# Sequence substitutions in a minibinder against ArdA

The target is the antirestriction protein ArdA from Lactococcus.

Target sequence: MSQEINIWVSNLGKYNEGILQGAWFTLPTEMSEIRKKIGLNERYEEWAIHDYEAPFKISEYDDIGTLNEIAELIEETEIPDVVWNNMSELLDYFSGSVLDLIENCENFMINSDIENEYDLGQAYIEDLDVEFPRTYLGNTIESYIDYKSLGRDIALSSQGKFLDGCWVEYIG

Starting binder sequence: MSRPKRGFLVLSKDEDGRIKLTEERFRHDGEAVYVEVEPGSVTFERGDDVVVVPVKSTYQAMQAVKNYRAALAQ

A model of the two together, with the target as the first chain:
């Protein structure tokens, strides 16, 4: 799956006249090329972004130069698929800054063996490496541990989330 | 265009149940820390400084990374 930003840029003056004049661009794209393609000139200088394909929200009047900077960083960065596919849920760690997220995505730790709260709780107990007392029934008291509830509490105390069946934690 | 590629940390098990790290570094205060996972251990390399931590699971490997980062903050 390619990690790309695509935007539909409309000639805003034409749009206000009821004419759909615009094009799709894969970023980064030079503004001069965009202007030429959608017919921007001194009479029709204004443009707007009316559609997009990206893992984050793009607003109608967002600066294309800033979006190009993001796209260039994407080309230079190995972004985990789970981070790309769930970027909107991870942006809160960065006060909504897409550039900051991408610049720091190497500080995400992803564990595909811990898929849910039960797994997390179980892994915590196993890491304690303790010998549990046996009941009079012959089983250990470990069999009564609510691993799901334990895992939930561990997750809530961390900078981590379960995304796409992986434990994803920001460690920076 | 000349910017070096960035990496990230992914912990998983291979088909034999061994711990596998598929990405090899993270940054702390701008300094790269290279991380290598082998059967039974995690190795951290920061410049000339090398630390090897024994681990038995992906959870322990995850804790080793967090502990190493905490030590760097001191």
């Amino acid at each position: 799956m390619s990690q790309e930003i695509n935007i539909w840029v409309s000639n805003l003056g034409k749009y206000n006249e009821g004419i759909l004049q615009g094009a799709w661009f894969t970023l980064p794209t030079e503004m001069s090329e965009i202007r030429k393609k959608i017919g921007l000139n001194e009479r029709y200088e204004e443009w707007a972004i009316h559609d997009y394909e990206a893992p984050f929200k793009i607003s109608e009047y967002d600066d294309i130069g800033t979006l190009n900077e993001i796209a260039e960083l994407i080309e230079e960065t190995e972004i985990p698929d789970v981070v790309w596919n769930n970027m909107s849920e991870l942006l809160d760690y960065f006060s909504g800054s897409v550039l900051d997220l991408i610049e720091n995505c190497e500080n995400f730790m992803i564990n595909s063996d811990i898929e849910n709260e039960y797994d997390l709780g179980q892994a915590y107990i196993e890491d304690l490496d303790v010998e549990f007392p046996r009941t009079y029934l012959g089983n250990t008291i470990e069999s009564y541990i609510d691993y799901k509830s334990l895992g939930r509490d561990i997750a809530l105390s961390s900078q981590g989330k379960f995304l796409d069946g992986c434990w994803v934690e920001y460690i920076g | 265009m000349s910017r070096p590629k960035r990496g990230f940390l992914v912990l998983s098990k291979d088909e034999d149940g061994r711990i596998k790290l598929t990405e090899e570094r993270f940054r702390h205060d701008g300094e790269a820390v290279y991380v290598e996972v082998e059967p039974g251990s995690v190795t951290f390399e920061r410049g000339d400084d090398v630390v090897v931590v024994p681990v038995k699971s992906t959870y322990q490997a995850m804790q080793a990374v967090k502990n190493y980062r905490a030590a760097l903050a001191q």

All structures and outcomes are computed rather than measured, with the effect of each substitution inferred from a prediction of the complex.

## The first strand and its neighbouring regions

The first design carries K13->R, and its predicted affinity is about the same as that of the starting binder. In a loop after the binder's first strand, K13 rests against target D113. Arginine keeps this contact and adds a salt bridge, while binder R6 loses its backbone hydrogen bond with target E76 and its contact with T77. These changes may offset one another. The starting sequence remains the parent, the best design so far and the one on which the next is built.

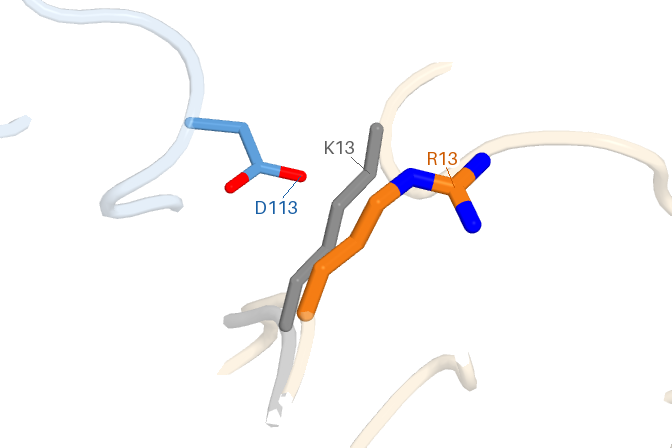
K13->R beside target D113, with the old side chain in gray, the new one in orange and the target in blue. The close-ups each come from a single predicted structure, whose polar contacts are dashed; the description keeps to bonds found in a majority of the models.

The substitution L21->P gives a much higher predicted affinity. Neither residue at this binder loop position makes steady contact with ArdA. Elsewhere, binder K13 gains a salt bridge to target D113, while binder R3 and R6 lose interactions with target E76 and T77. Proline restricts the backbone and may hold the loop in a favorable shape, but the contacts alone do not explain so large a gain. This design becomes the parent.

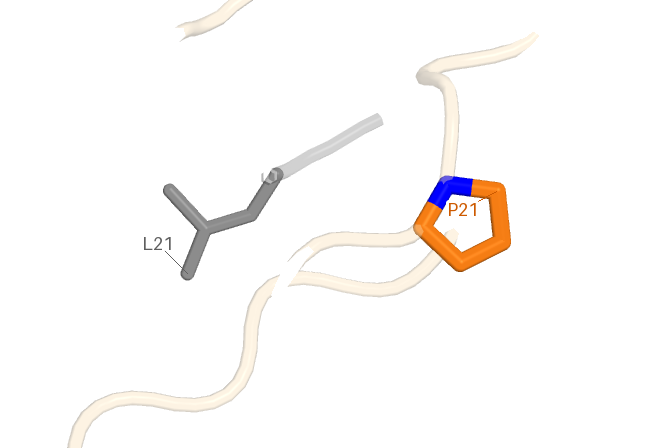
L21->P, with the old binder laid onto the new pose and no target residue close enough to draw.

With F8->D, predicted affinity is lower. Binder F8, in the loop leading into the first strand, lies against target E78, P80 and I110. Aspartate retains P80 but trades the other two for C105, E106 and F108. Placing a carboxylate among largely nonpolar residues bordered by glutamates is probably unfavorable, as is giving up the ring's hydrophobic surface. F8 is kept.

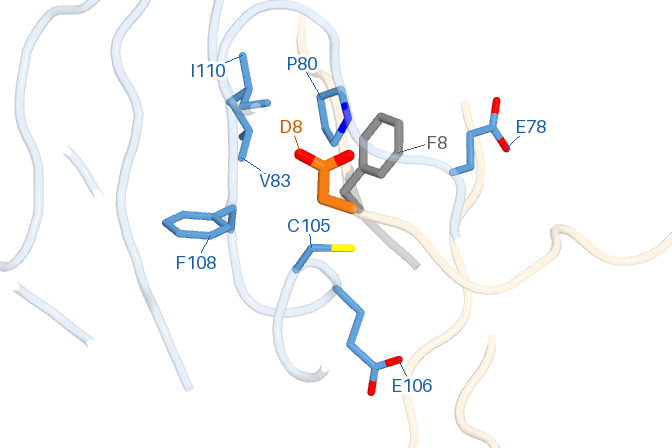
F8->D among target E78, P80, V83, C105, E106, F108 and I110.

The next design combines R25->Q and V52->T and has a higher predicted affinity than the parent. Neither original residue, in the binder's second and fifth strands respectively, touches the target consistently. Q25 now grazes target E106, while T52 still has no steady partner. Binder R6 gains a salt bridge to E106, and binder L11 loses contact with target M109. The new ion pair may contribute, but the gain cannot be assigned to either substitution alone. Both are carried forward.

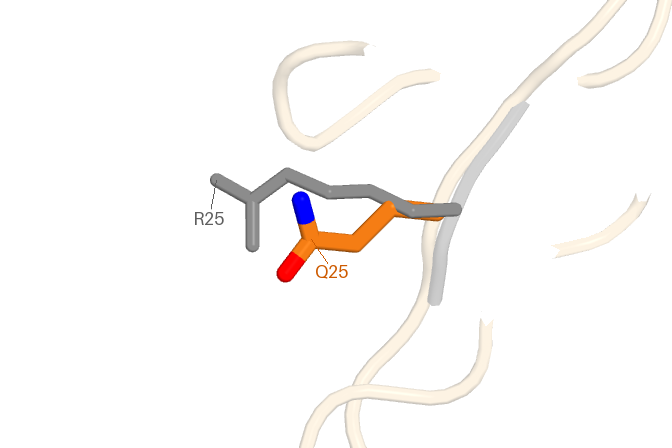
R25->Q, with no target residue near enough to be shown.

Predicted affinity is much lower after L9->Y. Binder L9 sits in the first strand, forming backbone hydrogen bonds with target F108 and I110 while its side chain meets M109. Tyrosine preserves all of these and also reaches target I171, so lost contacts do not account for the result. One possibility is that the larger ring fits poorly beside the paired strands. The parent retains L9.

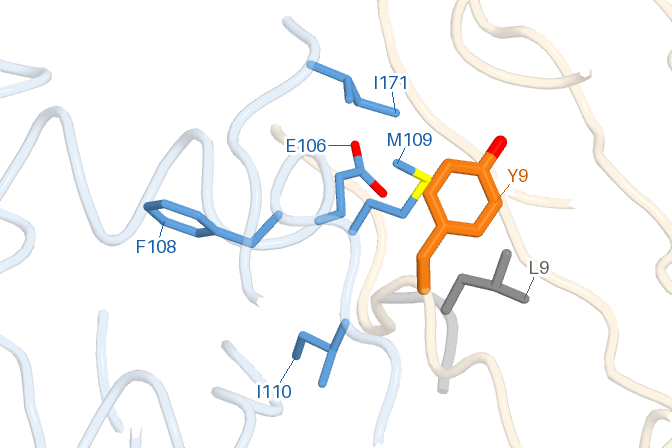
L9->Y with target E106, F108, M109, I110 and I171.

The design bearing F8->L has a lower predicted affinity. Leucine keeps the contacts with target P80 and I110, loses E78, and picks up C105 and F108. Along the adjoining binder strand, L9 loses its backbone hydrogen bond to target F108, although V10 and L11 gain interactions. Since both a charged and a hydrophobic replacement fall short, the size and flat shape of phenylalanine appear to matter here. F8 stays.

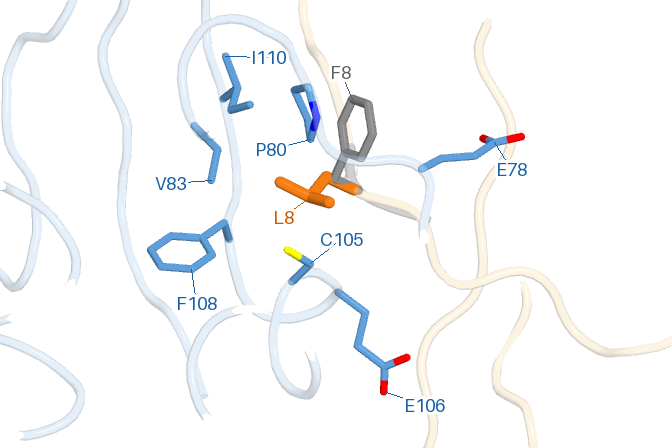
F8->L surrounded by target E78, P80, V83, C105, E106, F108 and I110.

## Positions away from the contact surface

For D14->N, the predicted affinity is higher. This binder loop residue has no steady target contact in either form. The main change is at binder F8, which leaves target E78 and settles against T77, I79 and V83; binder K66 also stops packing against target E169. Removing a negative charge may suit this acidic target, and the more hydrophobic setting of F8 may help, though how the two positions are coupled is unclear. N14 joins the parent.

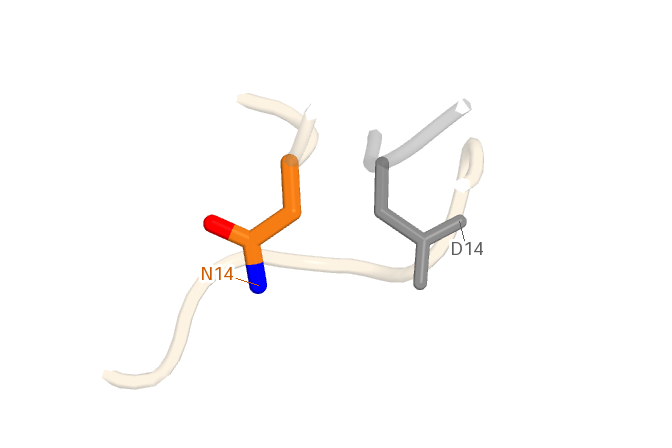
D14->N, with no target residue within drawing range.

E38->R, in the binder's third strand, yields a lower predicted affinity. Neither side chain engages ArdA steadily. Binder F8 returns to target E78 and loses T77 and V83, while binder R6 loses its hydrogen bond to the backbone of target E103. The effect seems indirect, and it suggests that making the binder more positive is not sufficient against an acidic target. The substitution is dropped.

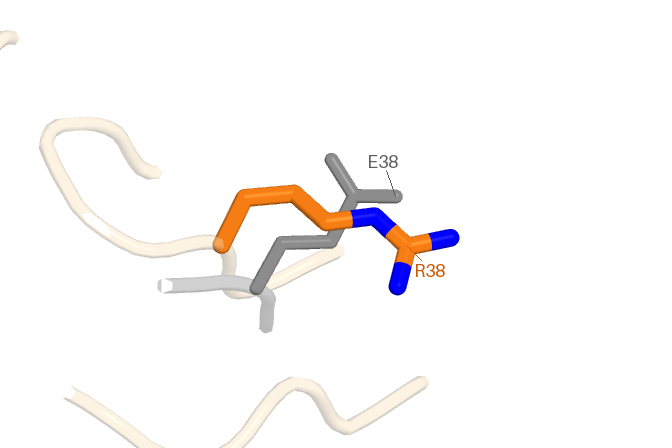
E38->R, with no target residue close enough to appear.

## The helix face

The design with Q60->N shows a much lower predicted affinity. Q60, in the binder helix, forms a hydrogen bond to target D127. Asparagine keeps that bond and also packs against D127, while binder F8 loses target T77, V83 and C105. Reaching the same partner with an amide one methylene shorter might shift the binder's position, but the local contacts do not explain the size of the loss. Q60 is retained.

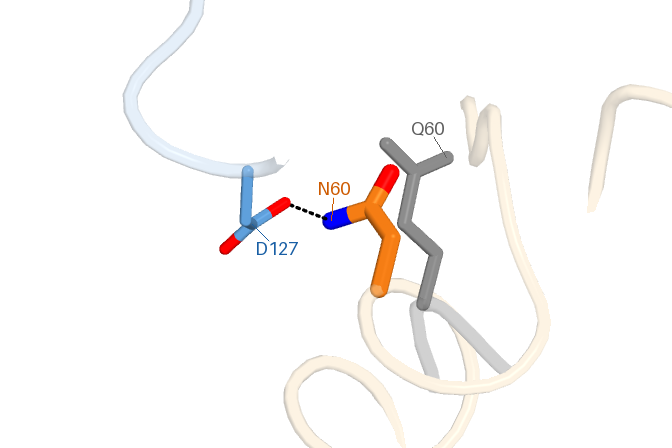
Q60->N next to target D127.

Following R69->Q, predicted affinity is lower than the parent's. From the binder helix, R69 forms hydrogen bonds to target N107 and the backbone of E106, and lies along I171. Glutamine loses both bonds and only brushes target I171 and G172. The salt bridge from binder R6 to target E106 also disappears. Arginine's reach and multiple hydrogen-bond donors probably let it span this site as glutamine cannot, and R69 remains.

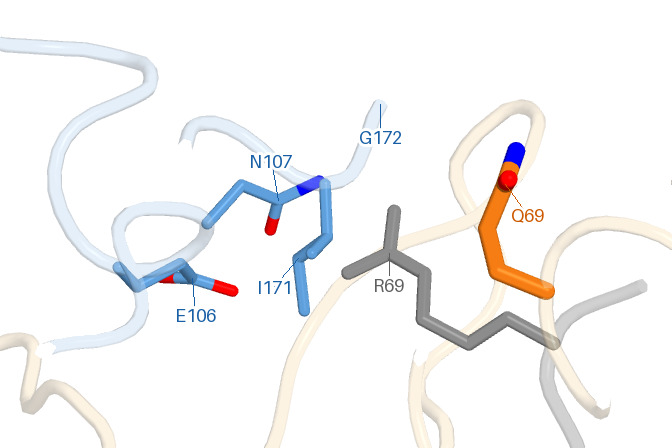
R69->Q with target E106, N107, I171 and G172.

T58->D leads to a much lower predicted affinity. In the parent, binder T58 forms hydrogen bonds from the helix to target N111 and D113 and sits against the latter. With aspartate, the binder cannot be placed on the target reliably, so no new contacts can be described. A likely cause is repulsion between the added carboxylate and D113, where the neutral hydroxyl could donate a hydrogen bond. The parent is unchanged.

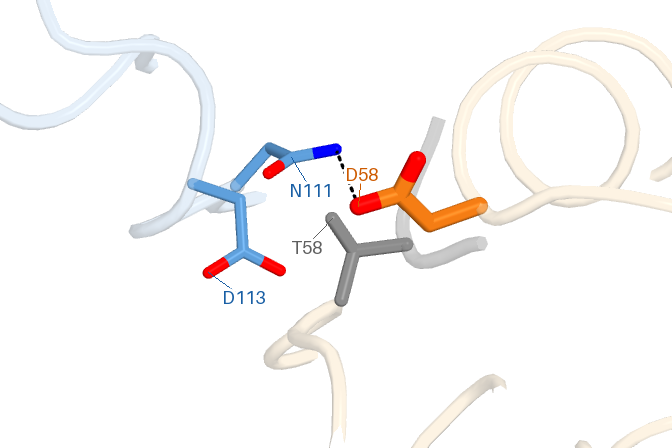
T58->D alongside target N111 and D113.

## The second and third strands

The substitution T22->A leaves predicted affinity essentially unchanged. This position in the binder's second strand lacks a steady target contact before and after. Small rearrangements occur elsewhere: binder K13 exchanges its salt bridge with target D113 for a backbone hydrogen bond, and binder L9 loses its bond to target F108. The threonine side chain appears to matter little, but alanine offers no advantage and is not adopted.

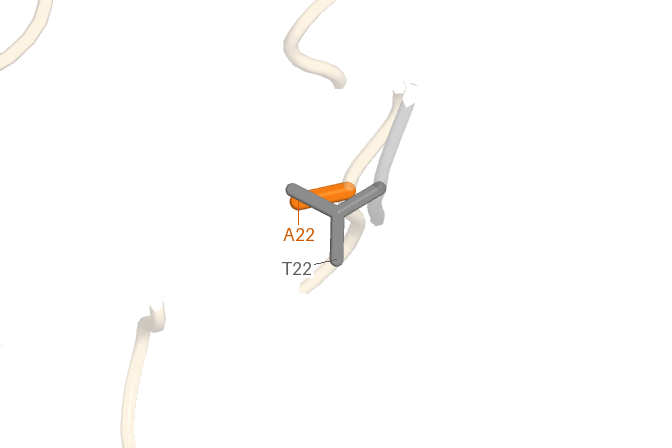
T22->A, with no target residue near enough to draw.

With E31->R in the binder's third strand, predicted affinity is similar to the parent's. Neither residue contacts ArdA steadily, and the rest of the interface is unaltered. The charge reversal appears tolerated but, as at binder position 38, brings no benefit. The parent keeps E31.

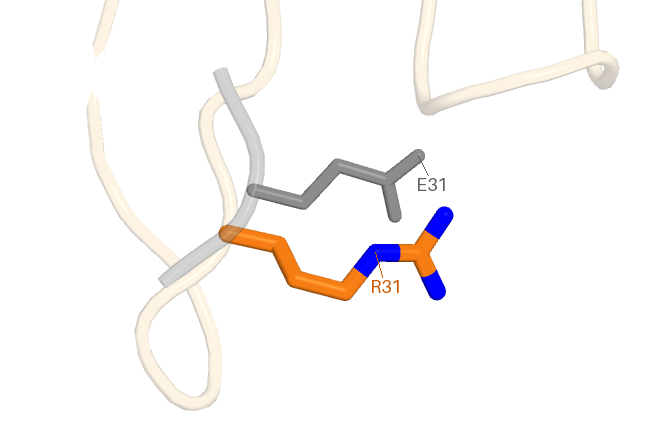
E31->R, with no target residue in range of the close-up.

## The interface core and its edges

A design pairing V10->I with Y59->E has a much lower predicted affinity. In the binder's first strand, I10 touches target P80 and I110 just as valine does. In the helix, Y59 spreads across target I114, L120, A123, Y124 and D127, whereas glutamate retains only I114 and A123. Losing aromatic packing and placing an acid on a hydrophobic patch beside D127 is the more plausible cause, although neither substitution is tested alone. Both are discarded.

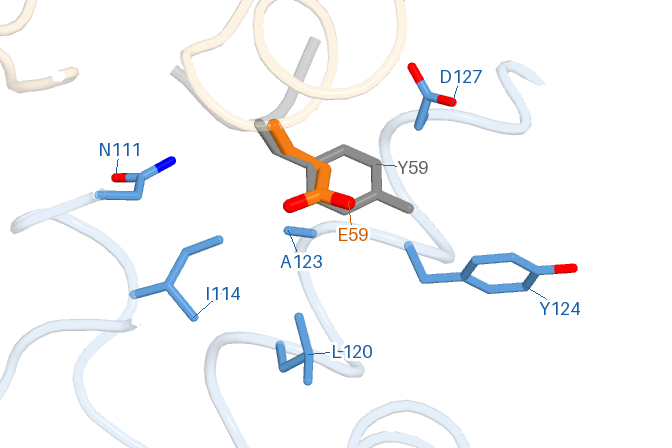
Y59->E with target N111, I114, L120, A123, Y124 and D127.

Predicted affinity is lower for K56->H. Binder K56, in the loop before the helix, makes only glancing contact with target D129, and histidine has no steady contact. Binder F8 also loses target T77 and V83, and binder R6 loses its bond to target E103. Lysine may provide a longer-range attraction to D129 that the shorter, mostly neutral histidine lacks. K56 is kept.

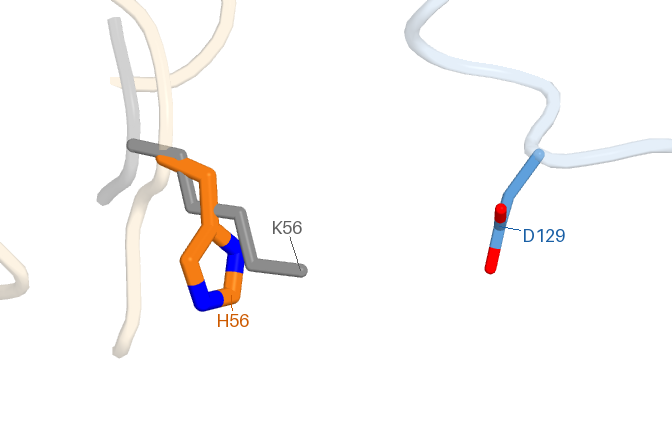
K56->H near target D129.

The G7->R design roughly matches the parent in predicted affinity. Binder G7, in the N-terminal loop, lightly touches target C105 and E106. Arginine instead forms a salt bridge with target E78, and binder K5 gains contacts with E76, T77 and E78. In exchange, binder R6 loses its salt bridge to target E106 and binder L9 its backbone bond to target F108. The loop seems to trade one set of interactions for another, and G7 stays.

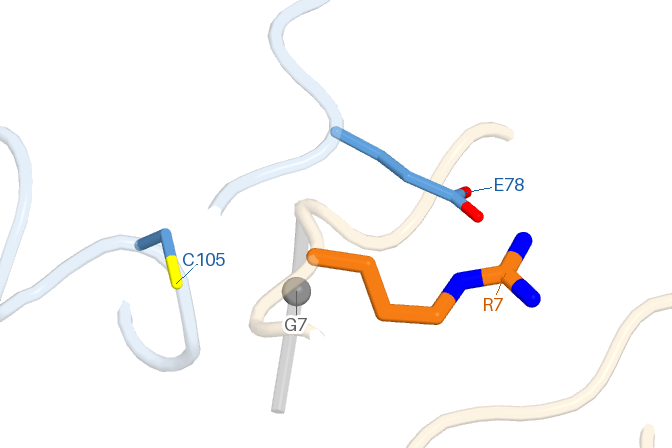
G7->R with target E78 and C105.

Together, Q25->N and K56->T give a lower predicted affinity. Binder N25 skims target E106 as glutamine does, while T56 loses the marginal contact with target D129. Binder F8 moves off target T77, V83 and C105. The result agrees with K56->H in suggesting a role for the lysine, though the shorter amide at position 25 could also contribute. Neither substitution is carried forward.

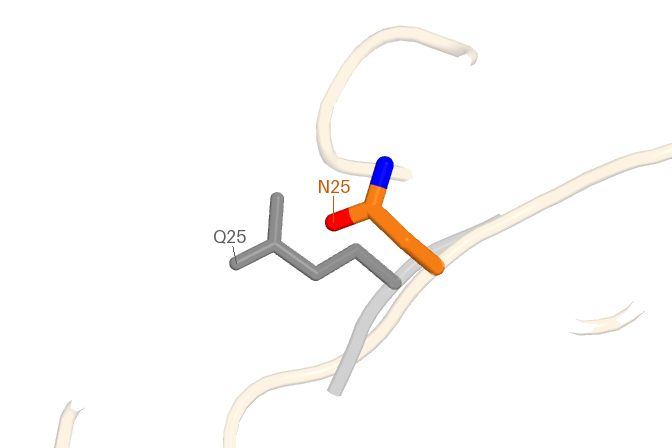
Q25->N, with no target residue close enough to be included.

## The resulting interface

The best design overall is the parent established by D14->N, which also carries L21->P, R25->Q and V52->T. Its predicted affinity is much higher than that of the starting binder, and its interface is modelled with confidence.

Final binder sequence: MSRPKRGFLVLSKNEDGRIKPTEEQFRHDGEAVYVEVEPGSVTFERGDDVVTVPVKSTYQAMQAVKNYRAALAQ

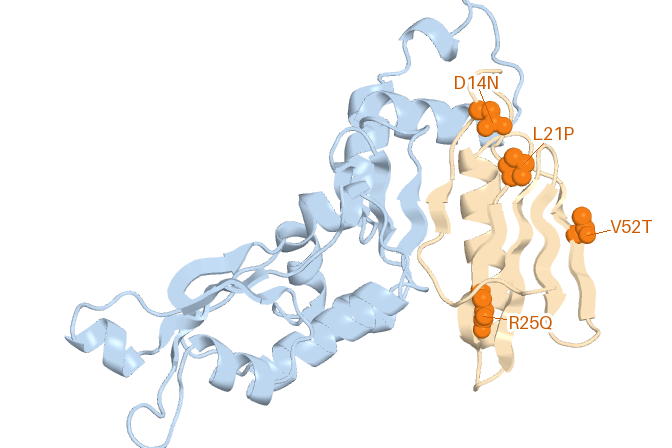
The whole final complex, with ArdA in pale blue, the binder in pale orange and the side chains that differ from the start as orange spheres.

The predictions favor a binder that pairs a strand with ArdA, using the backbones of L9 and L11 to bond with target F108, I110 and S112. Leucine is preferred to tyrosine at binder position 9. At position 8, phenylalanine suits the largely hydrophobic site around target I79, P80, V83, F108 and I110 better than leucine or aspartate does.

On the binder helix, the favored arrangement has a neutral hydroxyl at T58 for target N111 and D113, an aromatic ring at Y59 for the patch around L120 and Y124, and the longer amide at Q60 for D127. Binder M62 and V65 cover target M109, although neither is varied here. Long basic side chains line the edges, with binder R6, K13, K56 and K66 near target E106, D113, D129 and E169 respectively, and binder R69 bonding to target N107 and the E106 backbone.

The predictions argue against acidic residues at binder positions 8 and 58, and probably 59, and against shortening Q60 or R69. An extra salt bridge or a distant positive charge does not by itself raise predicted affinity. The modelled gains come instead from keeping the main contact residues and changing positions that make little or no contact with the target.